# A minibinder against a Chloroflexota aspartyl protease

An arginine on a strand of the retroviral aspartyl protease from a Chloroflexota bacterium gave this site its character, facing both an acidic and a basic side chain of the starting binder. That binder had 85 residues and engaged the target through two helices and the long loop between them.

Target: MGTFYADIGVGHPLGGDFLPVSALVDTGSTHSVMPESLLASLSLTPLQRRTYRIADGSFIQRDIAEARFRINEEERTCTVIFGSEGQYLLGATTLEDFDLMVDPTQPNPSLVFIDEFHI

Starting binder: HRRRYSRRERREILRELLVAALYRTARLIYSFSGEPPPPPLGPGFLDPVDGPYSADTPADRAFNARQVARYRARAAVFRRALAAL

Predicted complex (target, then binder):
Amino acid sequence: MGTFYADIGVGHPLGGDFLPVSALVDTGSTHSVMPESLLASLSLTPLQRRTYRIADGSFIQRDIAEARFRINEEERTCTVIFGSEGQYLLGATTLEDFDLMVDPTQPNPSLVFIDEFHI
Amino acid sequence: HRRRYSRRERREILRELLVAALYRTARLIYSFSGEPPPPPLGPGFLDPVDGPYSADTPADRAFNARQVARYRARAAVFRRALAAL
């Protein structure tokens, strides 16, 4: 499956403007990851700190909260991980909140609605 | 020339993706509720390892309940999609 980016919006769950973001579609990440500075600029603060196992078997701790996401004119409140500067990942649970999945069977990978994959 | 996928091959790929999504969803429910997860998917997956979050405050309980409800609804969607294959 090839690498691709999605143009999305990230904002506060209670409303306000969306910041435009180009995020790497990465279904290997459970949740979307955005830089801590970007989330702080939206006045988001951590709600919980969680431990995750990563690909090499090691453990990391990350703060999480909720952010408002916009994809294809739809908006949903989704879990977001506070990440390193430069980390812009669109993760599995965010895609699923929008009823989207990655279709790896086309020449270029793309986001499709789950119901459309099997039509 | 890129590999072309037959209709049968697309169906099998989708099945594998939905099965993986169901396992991830069960792990997420465990991470917020303590319900026993299915067997692990293996290394290389960003997998929540914390057990049930302490629900000492109403805000913590509300957050955990929202996550559980979200992920239970997700599982139902995935099961319907899987059954349609």

All structures and outcomes here were predicted by computer, and none was measured. Each variant was built on the best design so far, called the parent.

## The long loop and helix 2

The L46G/Y71D variant's predicted grip on the target was looser than the parent's. Loop residue L46 had grazed target R53 and I54, and glycine stayed similarly peripheral. On helix 2, aspartate lost Y71's faint contacts with target H31, T79 and T93. The pose shifted and binder R10 let go of target D103 and T105, though neither substitution could be singled out.

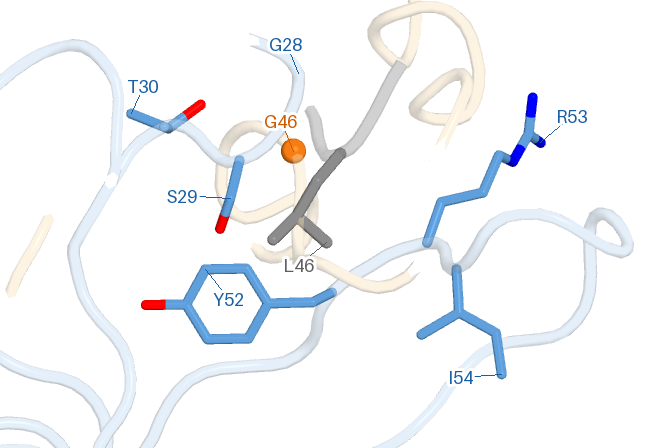
L46G near target T30, Y52 and R53, with the old side chain gray, the new one orange and target residues blue. The close-ups each come from a single predicted structure, whose polar contacts are dashed; the text goes by what most predictions agree on, which may be fewer bonds.

G51N with R74L appeared to impair modelled binding severely, leaving no reliable pose. Loop G51 had lain near target R50, while R74 on helix 2 had hydrogen-bonded to the backbone of target E96 and paired with D99. Leucine can do neither, a plausible cost beside an acidic patch, although replacing the glycine may also have strained the loop.

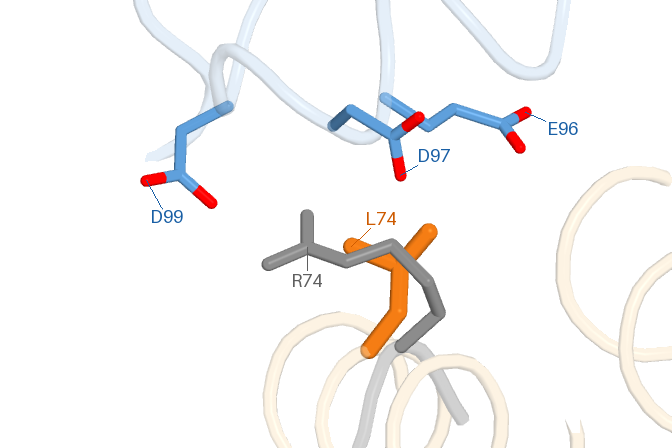
R74L laid onto the parent's pose, beside target E96, D97 and D99.

The D50N/Y71I variant looked neither better nor worse than the parent in the prediction. Position 50 in the loop still only brushed the target strand, and I71 made no lasting contact. Binder D47 lost its salt bridge to target R53, but binder R27 also left that like charge, so the effects may have cancelled. The parent stayed.

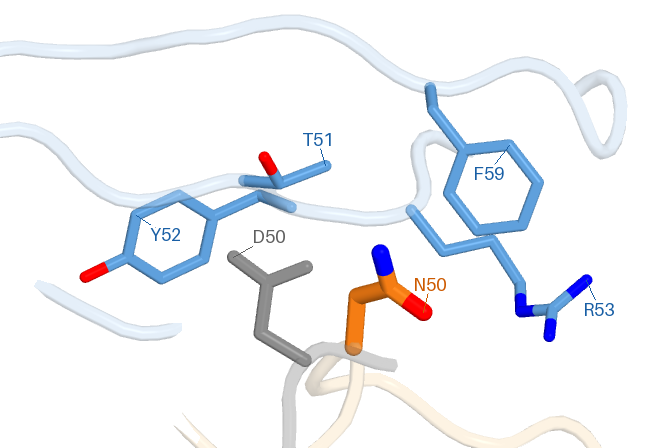
D50N near target T51, Y52 and R53, with the old binder laid onto the new pose.

## Helix 1 and the target strand

The L14M/Y53D variant, modelled in complex with the target, was seemingly a stronger binder. On helix 1, L14 had packed on target M101 and F117; the more flexible methionine kept F117 and reached D103. Loop D53 gave up the tyrosine's slight contact with target R50. Both charge interactions with target R53 disappeared again, while binder L46 gained a backbone hydrogen bond to target T30. The credit could not be divided, and both substitutions entered the parent.

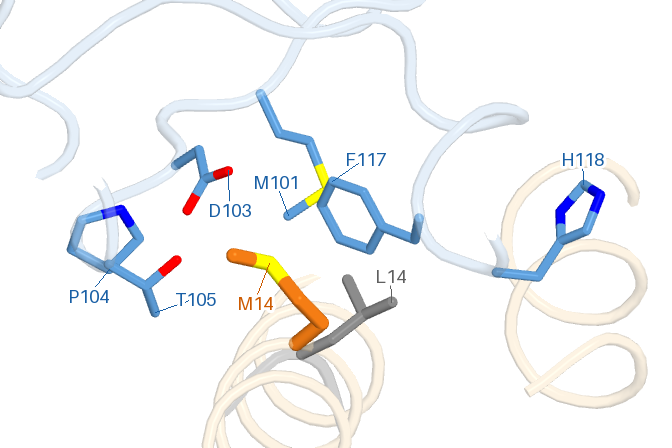
L14M among target M101, D103 and F117.

The predicted affinity of D60S/A81L probably stayed level with the parent's. Both helix 2 positions had been marginal. Serine now hydrogen-bonded to target Q48, and leucine packed on target I114 and D115. Binder R10 and I13 slipped off target T105, perhaps offsetting those gains, and the pair was not kept.

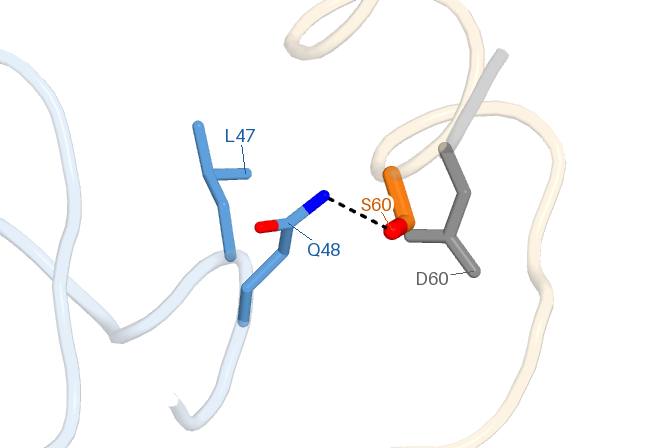
D60S beside target L47 and Q48.

Against the target, S31G/F45Y performed on par with the parent in the model. On helix 1, glycine lost the serine's side-chain hydrogen bond to target R50 but kept the backbone one. In the loop, tyrosine preserved F45's packing on target G28 and I54, though not A55. The serine hydroxyl seemed dispensable and either aromatic ring acceptable. The parent was unchanged.

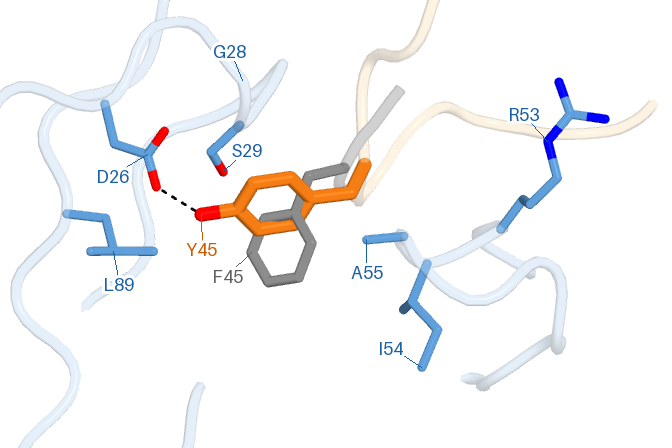
F45Y near target G28, I54 and A55.

The L17H/L46G variant's computed grip was tighter than the parent's. Position 17 on helix 1 moved from target P104 to M101, and binder I13 took up P104 and F117. G46 shed the leucine's packing on target S29 and Y52 but retained backbone hydrogen bonds to T30 and R53, suggesting that the main chain mattered most there. L46G had fared worse alongside Y71D on the starting design, so its partner or background evidently counted. Both substitutions were carried forward.

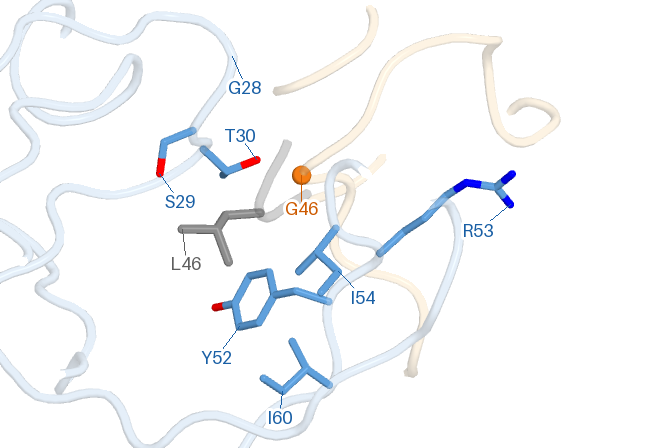
L46G beside target S29, T30, Y52 and R53.

## Around target E96

V77R with F78Y, both on helix 2, appeared to weaken predicted binding. Arginine formed a salt bridge to target D99 where valine had made no regular contact. Tyrosine kept F78's packing on target E96, hydrogen-bonded to its backbone and reached I114. These added contacts did not explain the loss, though polar groups pay to shed water and may not have recovered that cost.

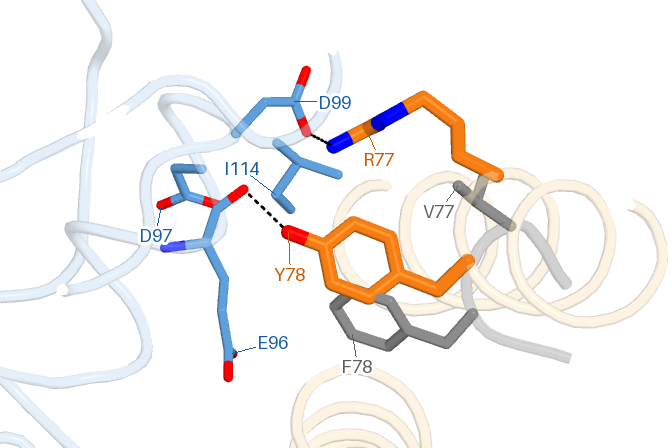
F78Y and V77R near target E96, D99 and I114.

The L18V/R24I variant looked like a far worse binder than the parent in the model. On helix 1, R24 had packed on target T30 and A92 and formed a salt bridge with E96; isoleucine merely grazed T30. Valine lost L18's light touch on target I114. The missing arginine was the likelier cause, although both new residues are also β-branched and less suited to a helix.

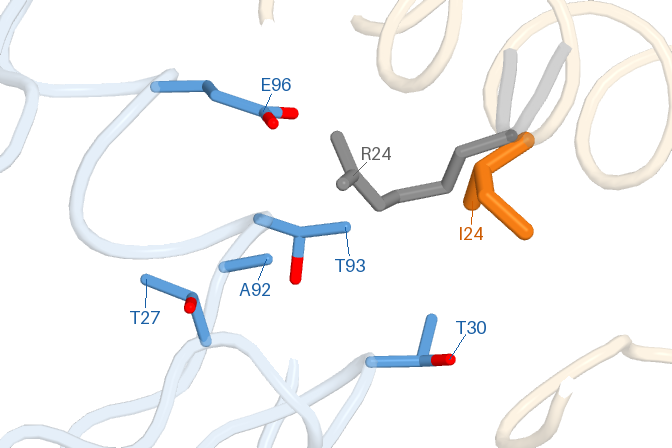
R24I facing target T30, A92 and E96.

## The strands around target I64

Modelled on the target, F32V/F63M was seemingly a weaker binder. F32 on helix 1 had packed on target R50 and I64, and valine reached neither. On helix 2, methionine kept F63's contacts with target L47 and Q48 but traded E66 for I64 and A65. Two broad rings were gone from these strands, which may have loosened the fit.

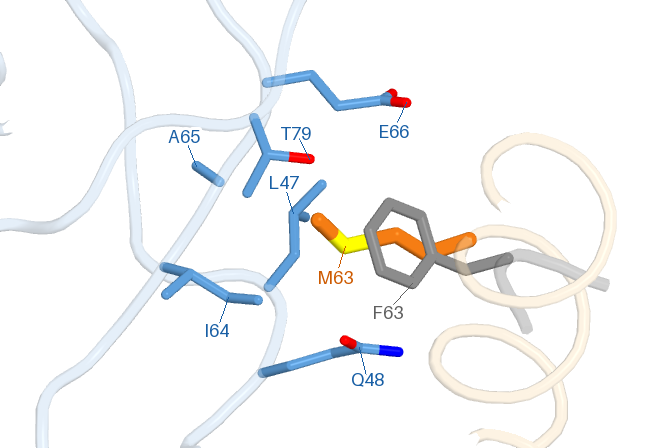
F63M among target L47, Q48, I64 and E66.

The computed affinity of D47W/F63A probably sank below the parent's. Tryptophan in the loop preserved D47's backbone hydrogen bond to target R53, whereas alanine lost all of F63's packing. New salt bridges, from binder D53 to target R50 and binder R70 to target D97, apparently did not compensate. Both replacements of F63 thus accompanied a decline, though neither was tested alone.

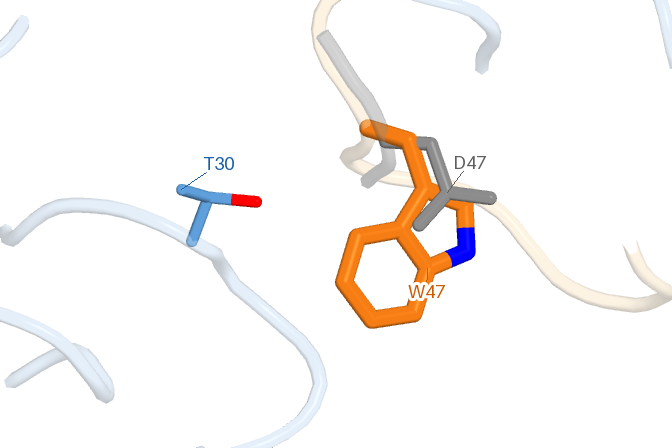
D47W near target T30.

## Helix 1 and the loop's strand pairing

L18E/A21V performed far worse than the parent in the prediction, and no dependable pose emerged. These helix 1 positions had lightly touched target I114 and E96, respectively. A new negative charge near a hydrophobic residue and an acidic patch could have been responsible, as could crowding by valine.

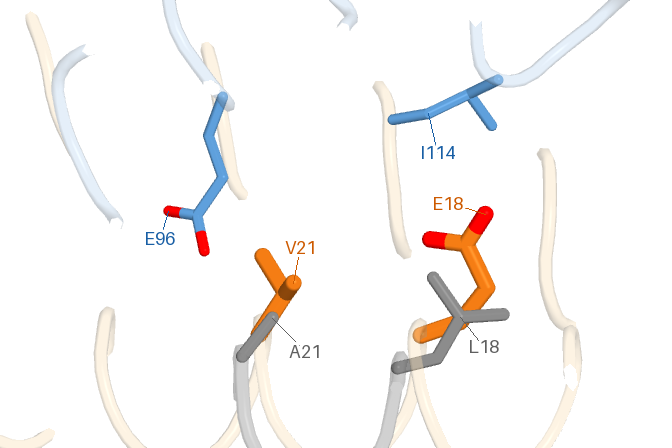
A21V and L18E near target E96 and I114.

The F45L/G46S variant's modelled grip was looser than the parent's. Leucine lost F45's packing on target I54, and serine lost G46's backbone hydrogen bonds to target T30 and R53. Binder V49 and D50 also lost contacts with target T51, as though the loop had peeled back. Since leucine at 46 had supported those hydrogen bonds, glycine was not strictly required for them.

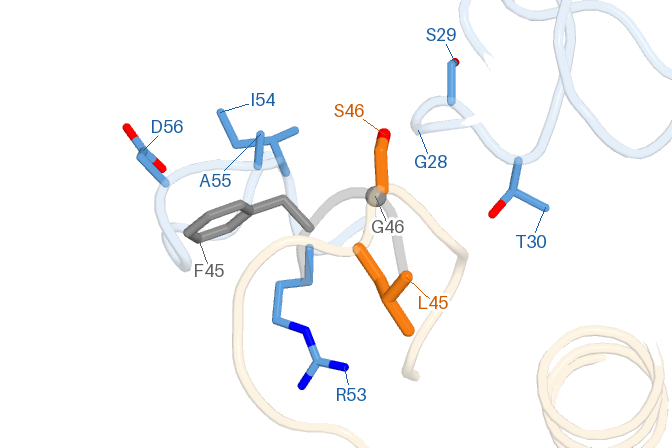
G46S and F45L beside target T30, R53 and I54.

A21T with P48L appeared to impair computed binding. Threonine on helix 1 packed on target E96, which alanine had only grazed, while binder R24 left target T30. In the loop, leucine lost P48's packing on target Y52. Proline may have both fitted that ring and stiffened the loop, although added bulk at 21 remained a suspect.

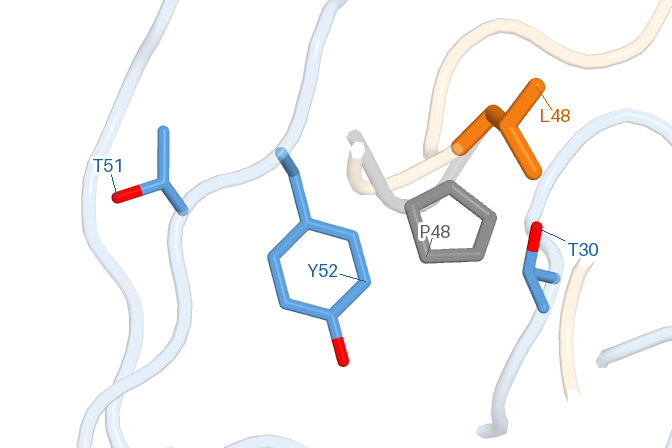
P48L near target T30, T51 and Y52.

## Aromatic positions and the interface edges

The F45L/F78Y variant looked like a much poorer binder than the parent in the model. Loop residue 45 again lost target I54, while Y78 on helix 2 still packed on target E96. Each substitution had already appeared in a weaker variant, but the contacts did not account for so large a drop.

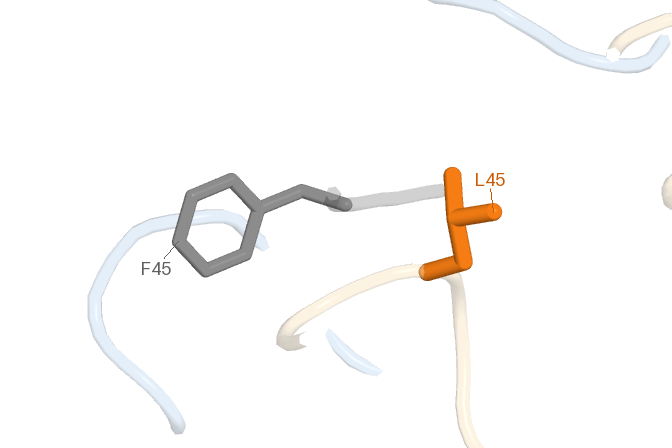
F45L with the old binder laid onto the new pose and no target residue close enough to be drawn.

Y5F/D60T, modelled in the complex, was seemingly a far weaker binder. In the N-terminal loop, phenylalanine packed on target T105 as tyrosine had, and threonine on helix 2 gained packing on target Q48. Binder R24 left target T30, F32 left target R50, and D47 lost its backbone bond to target R53. The local contacts did not explain those losses, and serine at 60 had been tolerated.

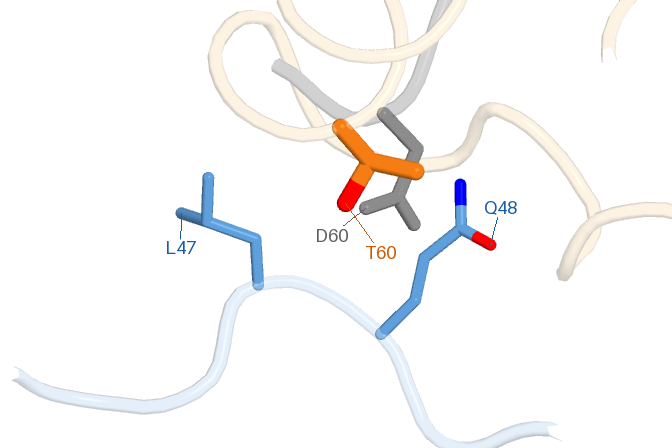
D60T beside target L47 and Q48.

## What the target wants

The best design carried L14M, L17H, L46G and Y53D. It was predicted to bind better than the start, with a confidently modelled interface.

Final binder: HRRRYSRRERREIMREHLVAALYRTARLIYSFSGEPPPPPLGPGFGDPVDGPDSADTPADRAFNARQVARYRARAAVFRRALAAL

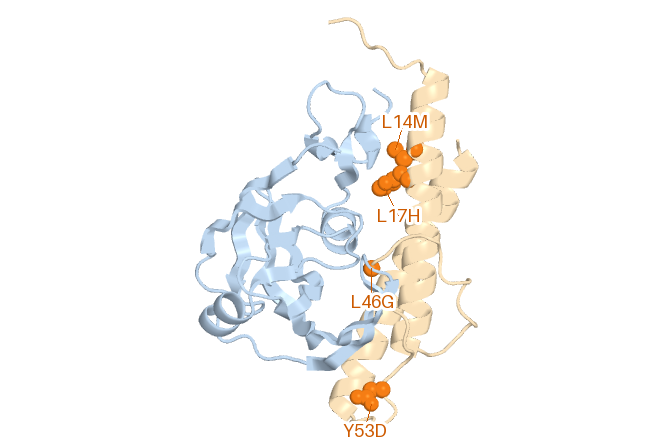
The final complex, with the target pale blue, the binder pale orange and side chains that differ from the start as orange spheres.

Substitutions always came in pairs, so these preferences are inferences. The predictions favor a binder loop that runs along target T51 to R53 through backbone hydrogen bonds, with an aromatic at binder 45 for target I54 and proline at 48 against target Y52. A salt bridge to target R53 seemed unnecessary.

On the helices, they favor arginines at binder 24 and 74 for the acidic patch at target E96, and phenylalanines at 32 and 63 over the target strands bearing L47, R50 and I64. Binder I13, M14 and H17 covered the largely hydrophobic surface of target M101, P104 and F117.

They argue against shrinking the rings at binder 32, 45 and 63, replacing R24 or R74 with aliphatic residues, enlarging A21, shortening or charging L18, and putting tyrosine at 78. Extra contacts at the rim did not reliably improve predicted binding.